Student: Which surface of the target does the binder cover?

Tutor: The target is a bacterial pentapeptide repeat-containing protein. The binder's second and third helices lie across a run of its loops, where exposed phenylalanines sit among polar and charged side chains. All structures and binding changes here come from a computational model's assessment of predicted interfaces, not from measurement.

Student: The target sequence is MKNFLLFFFLSMTIASSANADGADDWQDVGFNTDILNQLNQCKGCDLRATNFIRANLSGANLSGANFIEAKLSGANLSGANFEGSSLFGANFEGANLENTSFFAANLFGVTLKEAWLIGADLRQADLSKADLTLANLTGANLTNANLRGAILNGTIFCNTKTPWGLDNSSCE

The starting binder, our first parent, is YEEELLKLPKDELQFYVFEKAFDVFQEFIDAEDSLDDEGKKLKRQAHDKIFEIDMLFYFGASKKEIIKVFKELLEIQEKFRAQ

Modelled complex:
Amino acid sequence: MKNFLLFFFLSMTIASSANADGADDWQDVGFNTDILNQLNQCKGCDLRATNFIRANLSGANLSGANFIEAKLSGANLSGANFEGSSLFGANFEGANLENTSFFAANLFGVTLKEAWLIGADLRQADLSKADLTLANLTGANLTNANLRGAILNGTIFCNTKTPWGLDNSSCE
Amino acid sequence: YEEELLKLPKDELQFYVFEKAFDVFQEFIDAEDSLDDEGKKLKRQAHDKIFEIDMLFYFGASKKEIIKVFKELLEIQEKFRAQ
């Protein structure tokens, strides 16, 4: 047993029978996409570079999942759970993210242009270098989030909990 | 190099590591239309390392373990550039 991180992730993905051999080496994004579309959950799944443009994934449980480079523009993800997930470089342009949880998620370099983040939980999220141009953060919670280098042009802050305090600068 | 990274507070290490990881990520994106089978394999390996680094930060791993995996990511970048 040479890689304890692999065994750690088996508890967060699908705990198939011991070592379904090659499943981890061949993580089939197409298969995981089918599971997600059928069950509205895929915790710890490899969903890298998947095309979910305008998909309906509302309420989906995706905690700990790998969404690196995923295409989610215009998707409905309201109420979804991305806690602790990796969203590095994903595209959420124009997505509905109302009441979505990104607690402690990695959102480094994501595109969130015009995304609807109303009521979203972004506590402890890494939003470094994220593009939040025209995103709606009304009622969102960014306590302890990292916004270093984020683009905030026209971002809506109304009743928004931020690392710099409660921000009502865009109310109206 | 490693010694200097170990001196960084963990949050500064995180920003530095992911900024460099994003550069690696972007190199594969810029070359997407020209990736052969080996280039595609290297891209998946880079994504695997980025995800591993992310989980290491999330679960509170030591800076030394994180830097080890970060070096592996940079080796993948070097292999890609040598093509």

I'll give each binder residue first, then its target partners. Take E19D+A21I+M55F. Glu19 forms a salt bridge with Lys129, Ala21 touches Phe88, and Met55 touches Phe9.

Tutor: This mutant ranks far worse. Asp19 and Ile21 keep their partners, but Phe55 shifts to target Leu6, and hydrogen bonds to target Asp126 and Glu69 disappear. The added bulk may displace the helices.

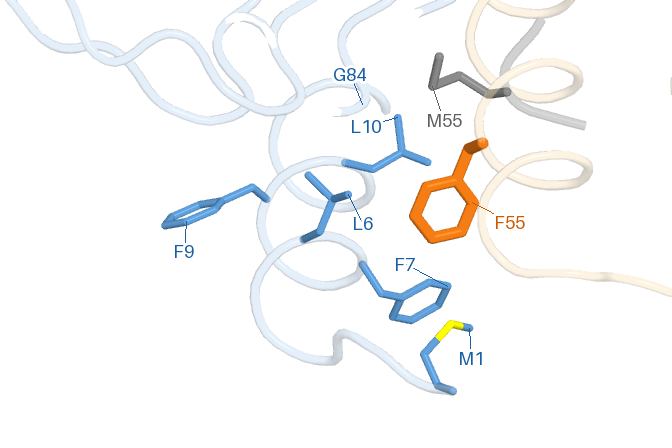
M55F near target Leu6 and Phe9, with the old side chain gray, the new one orange and target residues blue. In every panel, a dashed line is a polar contact in that particular model; only those that persist from model to model count as bonds in the text.

Student: What about F15Y+A21S+F25W? Phe15 meets Phe108, Ser128, Lys129 and Arg148; Ala21 meets Phe88; Phe25 covers Ile68, Glu69, Phe88 and Gly89.

Tutor: Predicted affinity is much lower. Tyr15 loses target Phe108 and Lys129, and Trp25 loses Ile68, while Ser21 stays against Phe88. The larger rings probably sit less snugly.

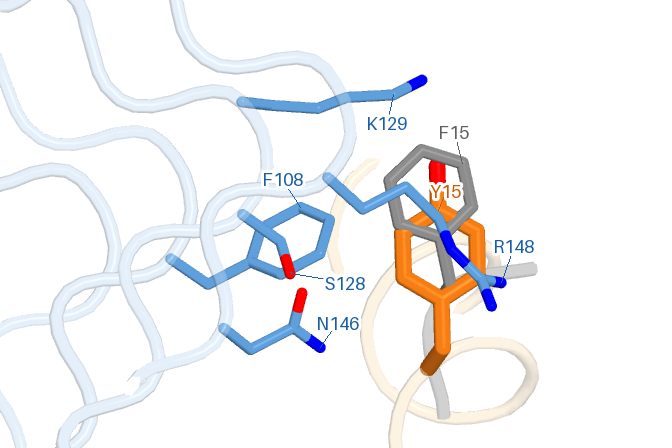
F15Y beside target Phe108, Ser128, Lys129 and Arg148.

Student: F15M+F25Y+D54Y changes those phenylalanines again, along with Asp54, which hydrogen-bonds to Ser86 and Asn106.

Tutor: It is a much poorer predicted binder. Its placement is too uncertain to read contacts from, though tyrosine might crowd the polar site at 54.

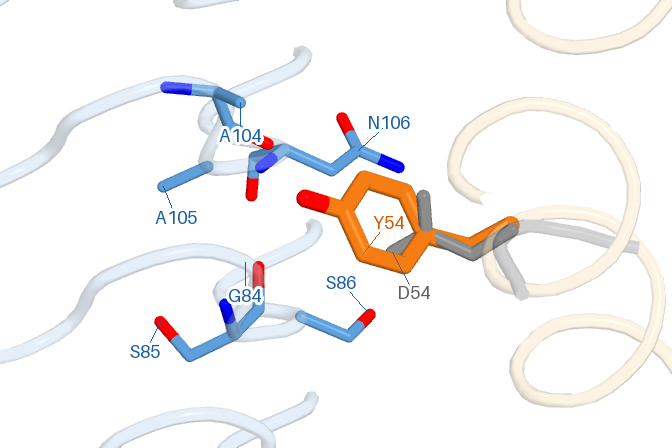
D54Y overlaid on the parent's pose, near target Ser86 and Asn106.

Student: And Q14L+F25V+D48E? Gln14 hydrogen-bonds to Asp126, Phe25 covers the patch around Phe88, and Asp48 pairs with Arg48.

Tutor: These are predicted to weaken binding greatly. Leu14 cannot make that hydrogen bond, and Val25 reaches only target Glu69. Glu48 keeps its salt bridge but nears the like-charged target Asp25. Lost hydrophobic cover likely contributes.

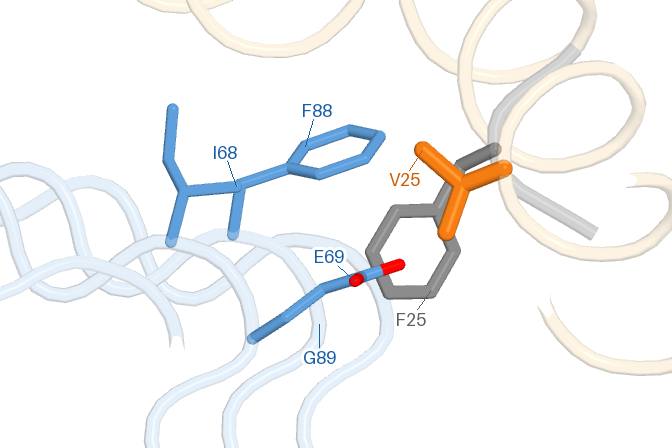
F25V facing target Ile68, Glu69, Phe88 and Gly89.

Student: In F25W+R44H+L56F, Phe25 changes again. Arg44 has a backbone hydrogen bond to Arg48, despite their like charges, and Leu56 has no lasting partner.

Tutor: The mutant is inferior by the score. Trp25 keeps its neighbours this time, and Phe56 finds none. His44 touches target Trp26 but gives up the backbone bond, and binder Gln14 releases Asp126. Those missing bonds may be the cost.

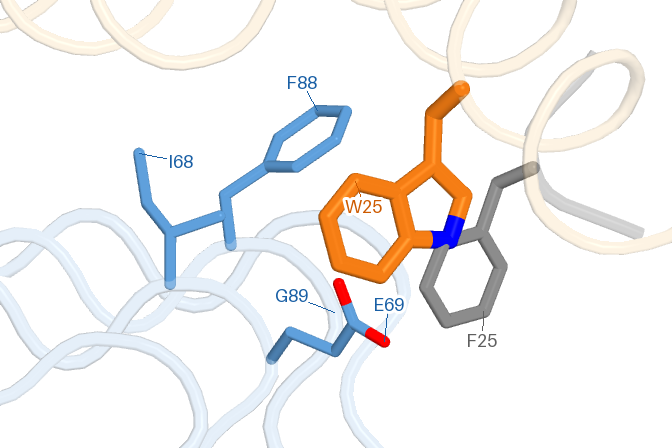
F25W with target Ile68, Glu69, Phe88 and Gly89.

Student: How does E12Y+F51L+F59M fare? Glu12 pairs with Arg148, Phe51 rests on Asn66 and Ser86, and Phe59 makes no regular contact.

Tutor: It ranks much worse. Tyr12 loses the salt bridge, and Leu51 no longer reaches target Ser86. Met59 picks up target Leu6, apparently too little to compensate.

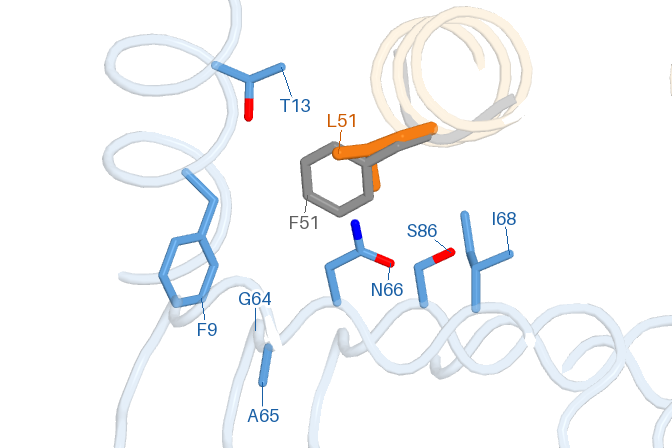
F51L near target Asn66 and Ser86.

Student: Consider D48N+I50L+D54L. Asp48 pairs with Arg48, Ile50 touches Ile68 and Phe88, and Asp54 bonds to Ser86 and Asn106.

Tutor: Predicted affinity falls steeply, and no reliable binding arrangement emerges. Asparagine lacks the charge for a salt bridge and leucine's side chain cannot hydrogen-bond, so lost polar anchors are a plausible cause.

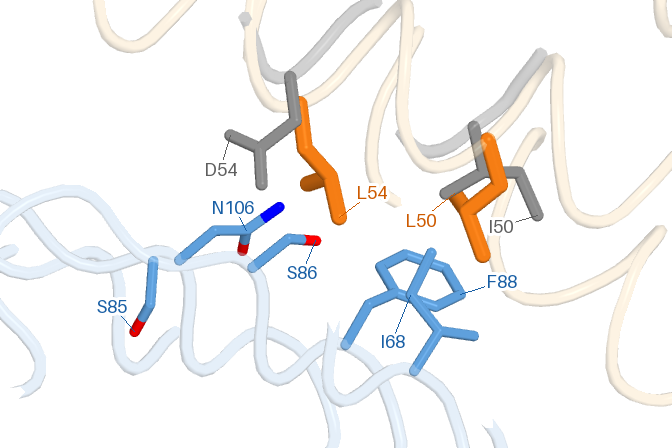
D54L and I50L superimposed on the parent's pose, near target Ile68, Ser86, Phe88 and Asn106.

Student: What of F25Y+F51P+D54A? Phe25 lies by Phe88, Phe51 on Asn66 and Ser86, and Asp54 by Ser86 and Asn106.

Tutor: It is far inferior by the score, and where it sits is uncertain. Proline could disrupt the third helix, and alanine offers no side-chain hydrogen bond.

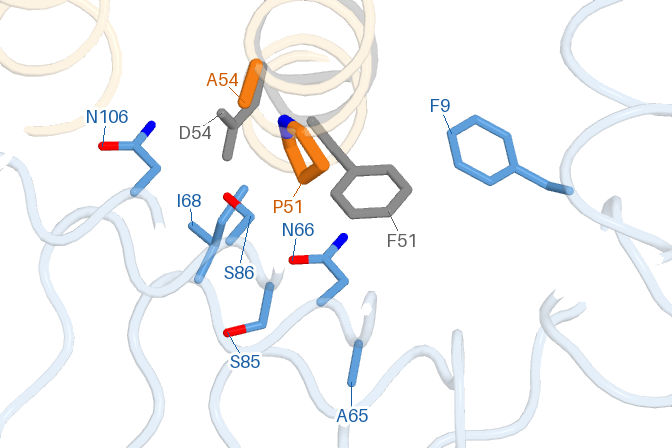
F51P and D54A overlaid on the parent's pose, near target Asn66, Ser86 and Asn106.

Student: F15Q+A21Y+F22V alters Phe15, beside Phe108 and Arg148; Ala21, on Phe88; and Phe22, on Phe88, Phe108 and Gly109.

Tutor: The result is a far poorer predicted binder. Gln15 hydrogen-bonds to target Ser128 and Asn146 but leaves Phe108, as does Val22. Tyr21 touches Phe88, while binder Phe18 and Ile50 lose it. New polar bonds seem not to replace the aromatic packing.

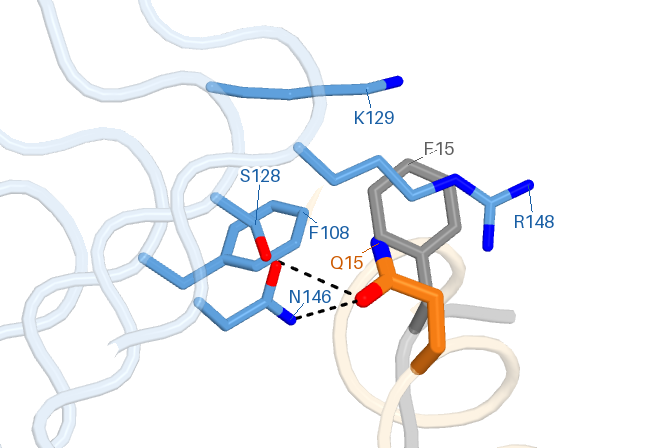
F15Q among target Phe108, Ser128, Asn146 and Arg148.

Student: And E12L+F18Y+F22H? Glu12 pairs with Arg148, while Phe18 and Phe22 share Phe88 and Phe108.

Tutor: This one ranks far worse. Tyr18 adds target Asn106 and Asp126, but Leu12 only grazes Arg148, and His22 loses Gly109. The missing salt bridge and the smaller, more polar ring at 22 are likely culprits.

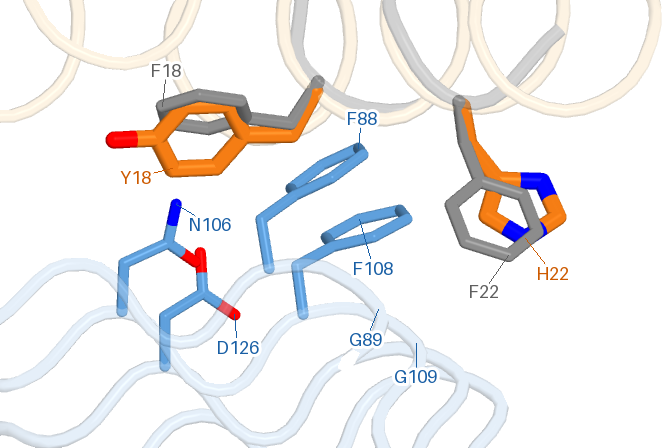
F18Y and F22H by target Phe88, Asn106, Phe108 and Gly109.

Student: F18A+F51L+Y58L replaces Phe18 on Phe88 and Phe108, Phe51 on Asn66 and Ser86, and Tyr58 on Gly84 and Ala104.

Tutor: Together they are predicted to weaken binding sharply. Ala18 loses target Phe88, Leu51 loses Ser86, and Leu58 hardly reaches its partners. Smaller side chains probably leave gaps.

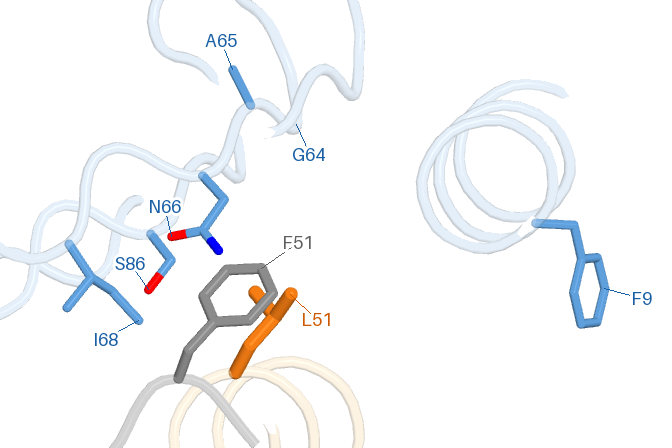
F51L beside target Asn66 and Ser86.

Student: What happens with Q14Y+F18Y+Y58I? Gln14 bonds to Asp126, Phe18 touches Phe88 and Phe108, and Tyr58 covers Gly84 and Ala104.

Tutor: Predicted affinity is far lower. Tyr14 and Tyr18 preserve those interactions, whereas Ile58 loses touch with the target. That suggests position 58 needs a ring's reach.

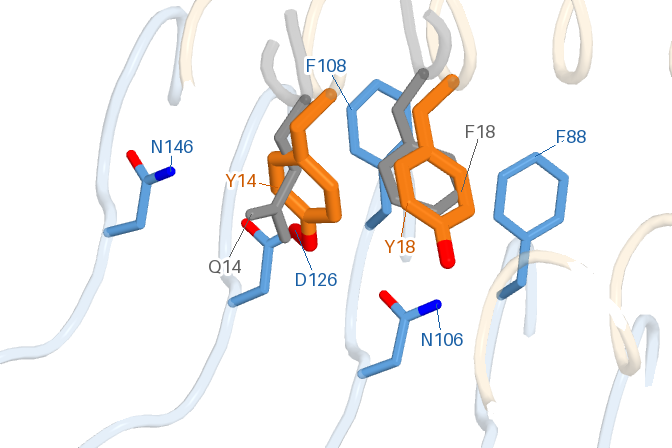
F18Y and Q14Y near target Phe88, Phe108 and Asp126.

Student: Take E19D+R44Y+D54S. Glu19 pairs with Lys129, Arg44 has its backbone bond to Arg48, and Asp54 bonds to Ser86 and Asn106.

Tutor: This mutant ranks better and becomes the parent, carrying all three mutations forward. Asp19 keeps the salt bridge, and Ser54 keeps its hydrogen bonds. Tyr44 retains the backbone bond and touches target Trp26. Removing the repulsion with Arg48 while preserving that bond may help, though no mutation is isolated.

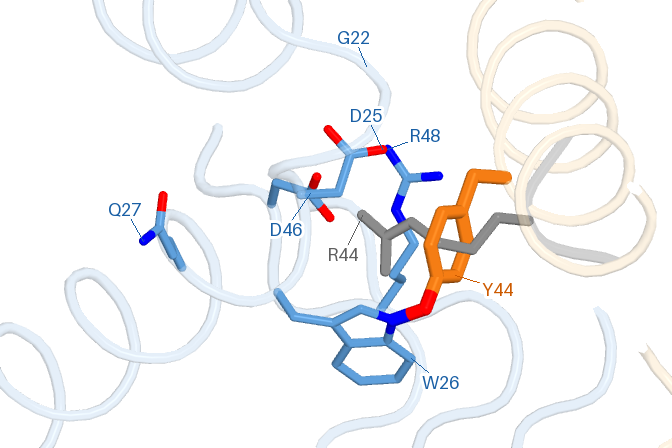
R44Y near target Trp26 and Arg48.

Student: How about F18Y+F22W+A46S? Phe18 now touches Phe88, Asn106 and Phe108; Phe22 touches Phe88, Phe108 and Gly109; Ala46 has no steady partner.

Tutor: Predicted affinity is higher, so all three join the parent. Tyr18 hydrogen-bonds to target Asn106, Trp22 extends to Gly89, and binder Tyr58 gains a bond to Glu83. Ser46 makes no lasting contact. Broader aromatic cover and the new bonds probably help, but Tyr18 also appears in poorer mutants, so it cannot be credited alone.

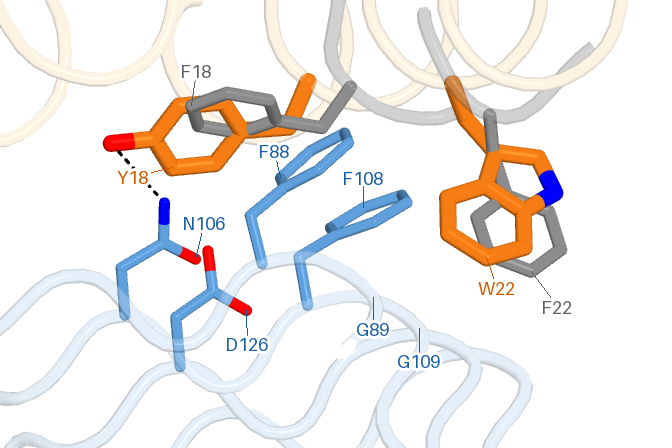
F18Y and F22W with target Phe88, Gly89, Asn106 and Phe108.

Student: And E12M+I50Q+L56V? Glu12 pairs with Arg148, Ile50 touches Ile68 and Phe88, and Leu56 has no regular partner.

Tutor: It is much inferior to the new parent by the score. Met12 and Val56 hold nothing, Gln50 loses target Ile68, and binder Tyr18 loses Phe88 and its Asn106 bond. A polar amide likely suits this hydrophobic patch poorly.

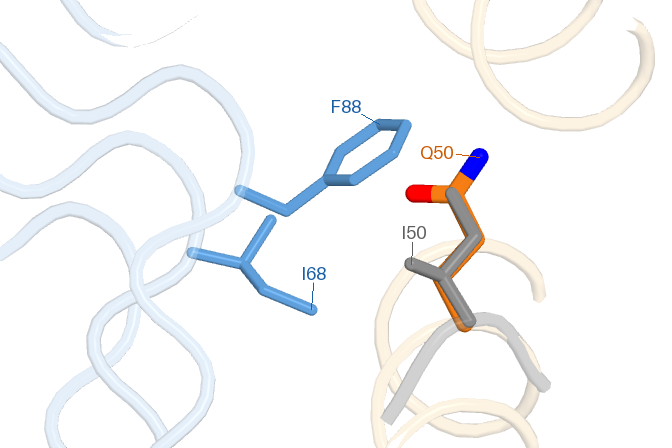
I50Q next to target Ile68 and Phe88.

Student: In E12Q+F51T+E52H, Glu12 starts on Arg148; Phe51 on Ala65, Asn66 and Ser86; and Glu52 on Met12.

Tutor: The mutant ranks much worse. Gln12 and His52 lose their partners. Thr51 hydrogen-bonds to target Asn66 but leaves Ala65, while binder His47 and Ser54 lose their bonds to Glu69 and Ser86. The ring at 51 may help seat this helix.

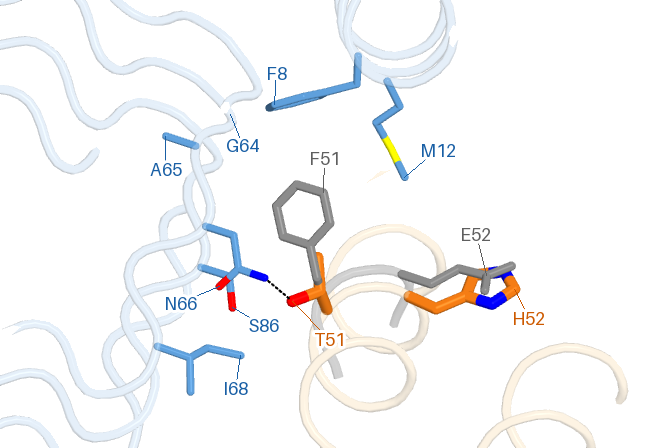
F51T and E52H near target Met12, Ala65, Asn66 and Ser86.

Student: What about E12Q+Y44E+Y58S? Glu12 pairs with Arg148, Tyr44 lies against Arg48, and Tyr58 bonds to Glu83 while covering Gly84 and Ala104.

Tutor: It is a far poorer predicted binder. Gln12 loses the salt bridge, Glu44 keeps only the backbone bond, and Ser58 just brushes target Ala104. Glu44 forms no salt bridge with Arg48 to offset these losses.

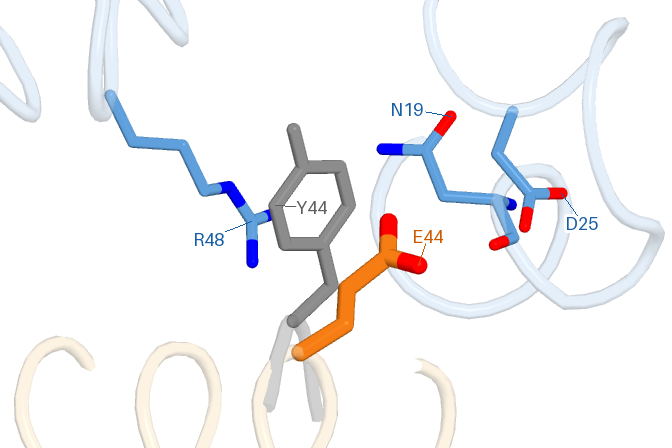
Y44E near target Asp25 and Arg48.

Student: Which design is best overall?

Tutor: The one carrying F18Y+E19D+F22W+R44Y+A46S+D54S. It ranks far better than the start, and its predicted interface is confident.

Its sequence is YEEELLKLPKDELQFYVYDKAWDVFQEFIDAEDSLDDEGKKLKYQSHDKIFEISMLFYFGASKKEIIKVFKELLEIQEKFRAQ

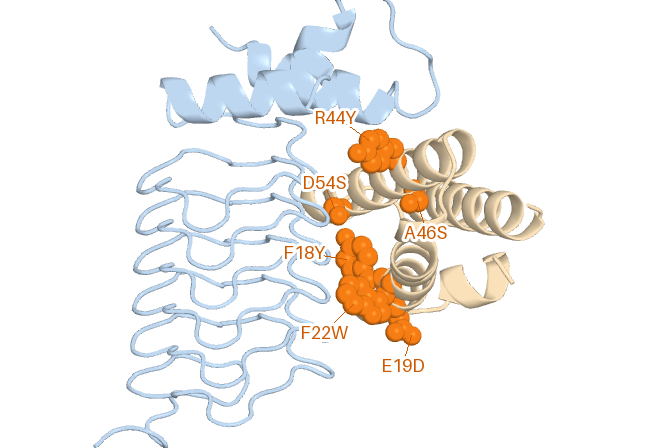
The final complex, with the target pale blue, the binder pale orange and side chains that differ from the start as orange spheres.

Student: So what does this target want from a binder?

Tutor: The predictions favor aromatic rings at binder positions 15, 18, 22 and 25, plus hydrophobic Ile50, over target Ile68, Phe88 and Phe108. They also favor rings at 51 and 58, and tyrosine at 44 beside target Arg48.

Around this core, they favor acidic residues at 12, 19 and 48, facing target Arg148, Lys129 and Arg48. Binder Lys43 and His47 hold Glu69, Gln14 bonds to Asp126, and a small polar residue at 54 bonds to Ser86 and Asn106.

Since the mutations come in groups, each preference is an inference. Still, the predictions argue against shrinking the interface rings, removing the charge at 12, or putting a bulky or nonpolar side chain at 54.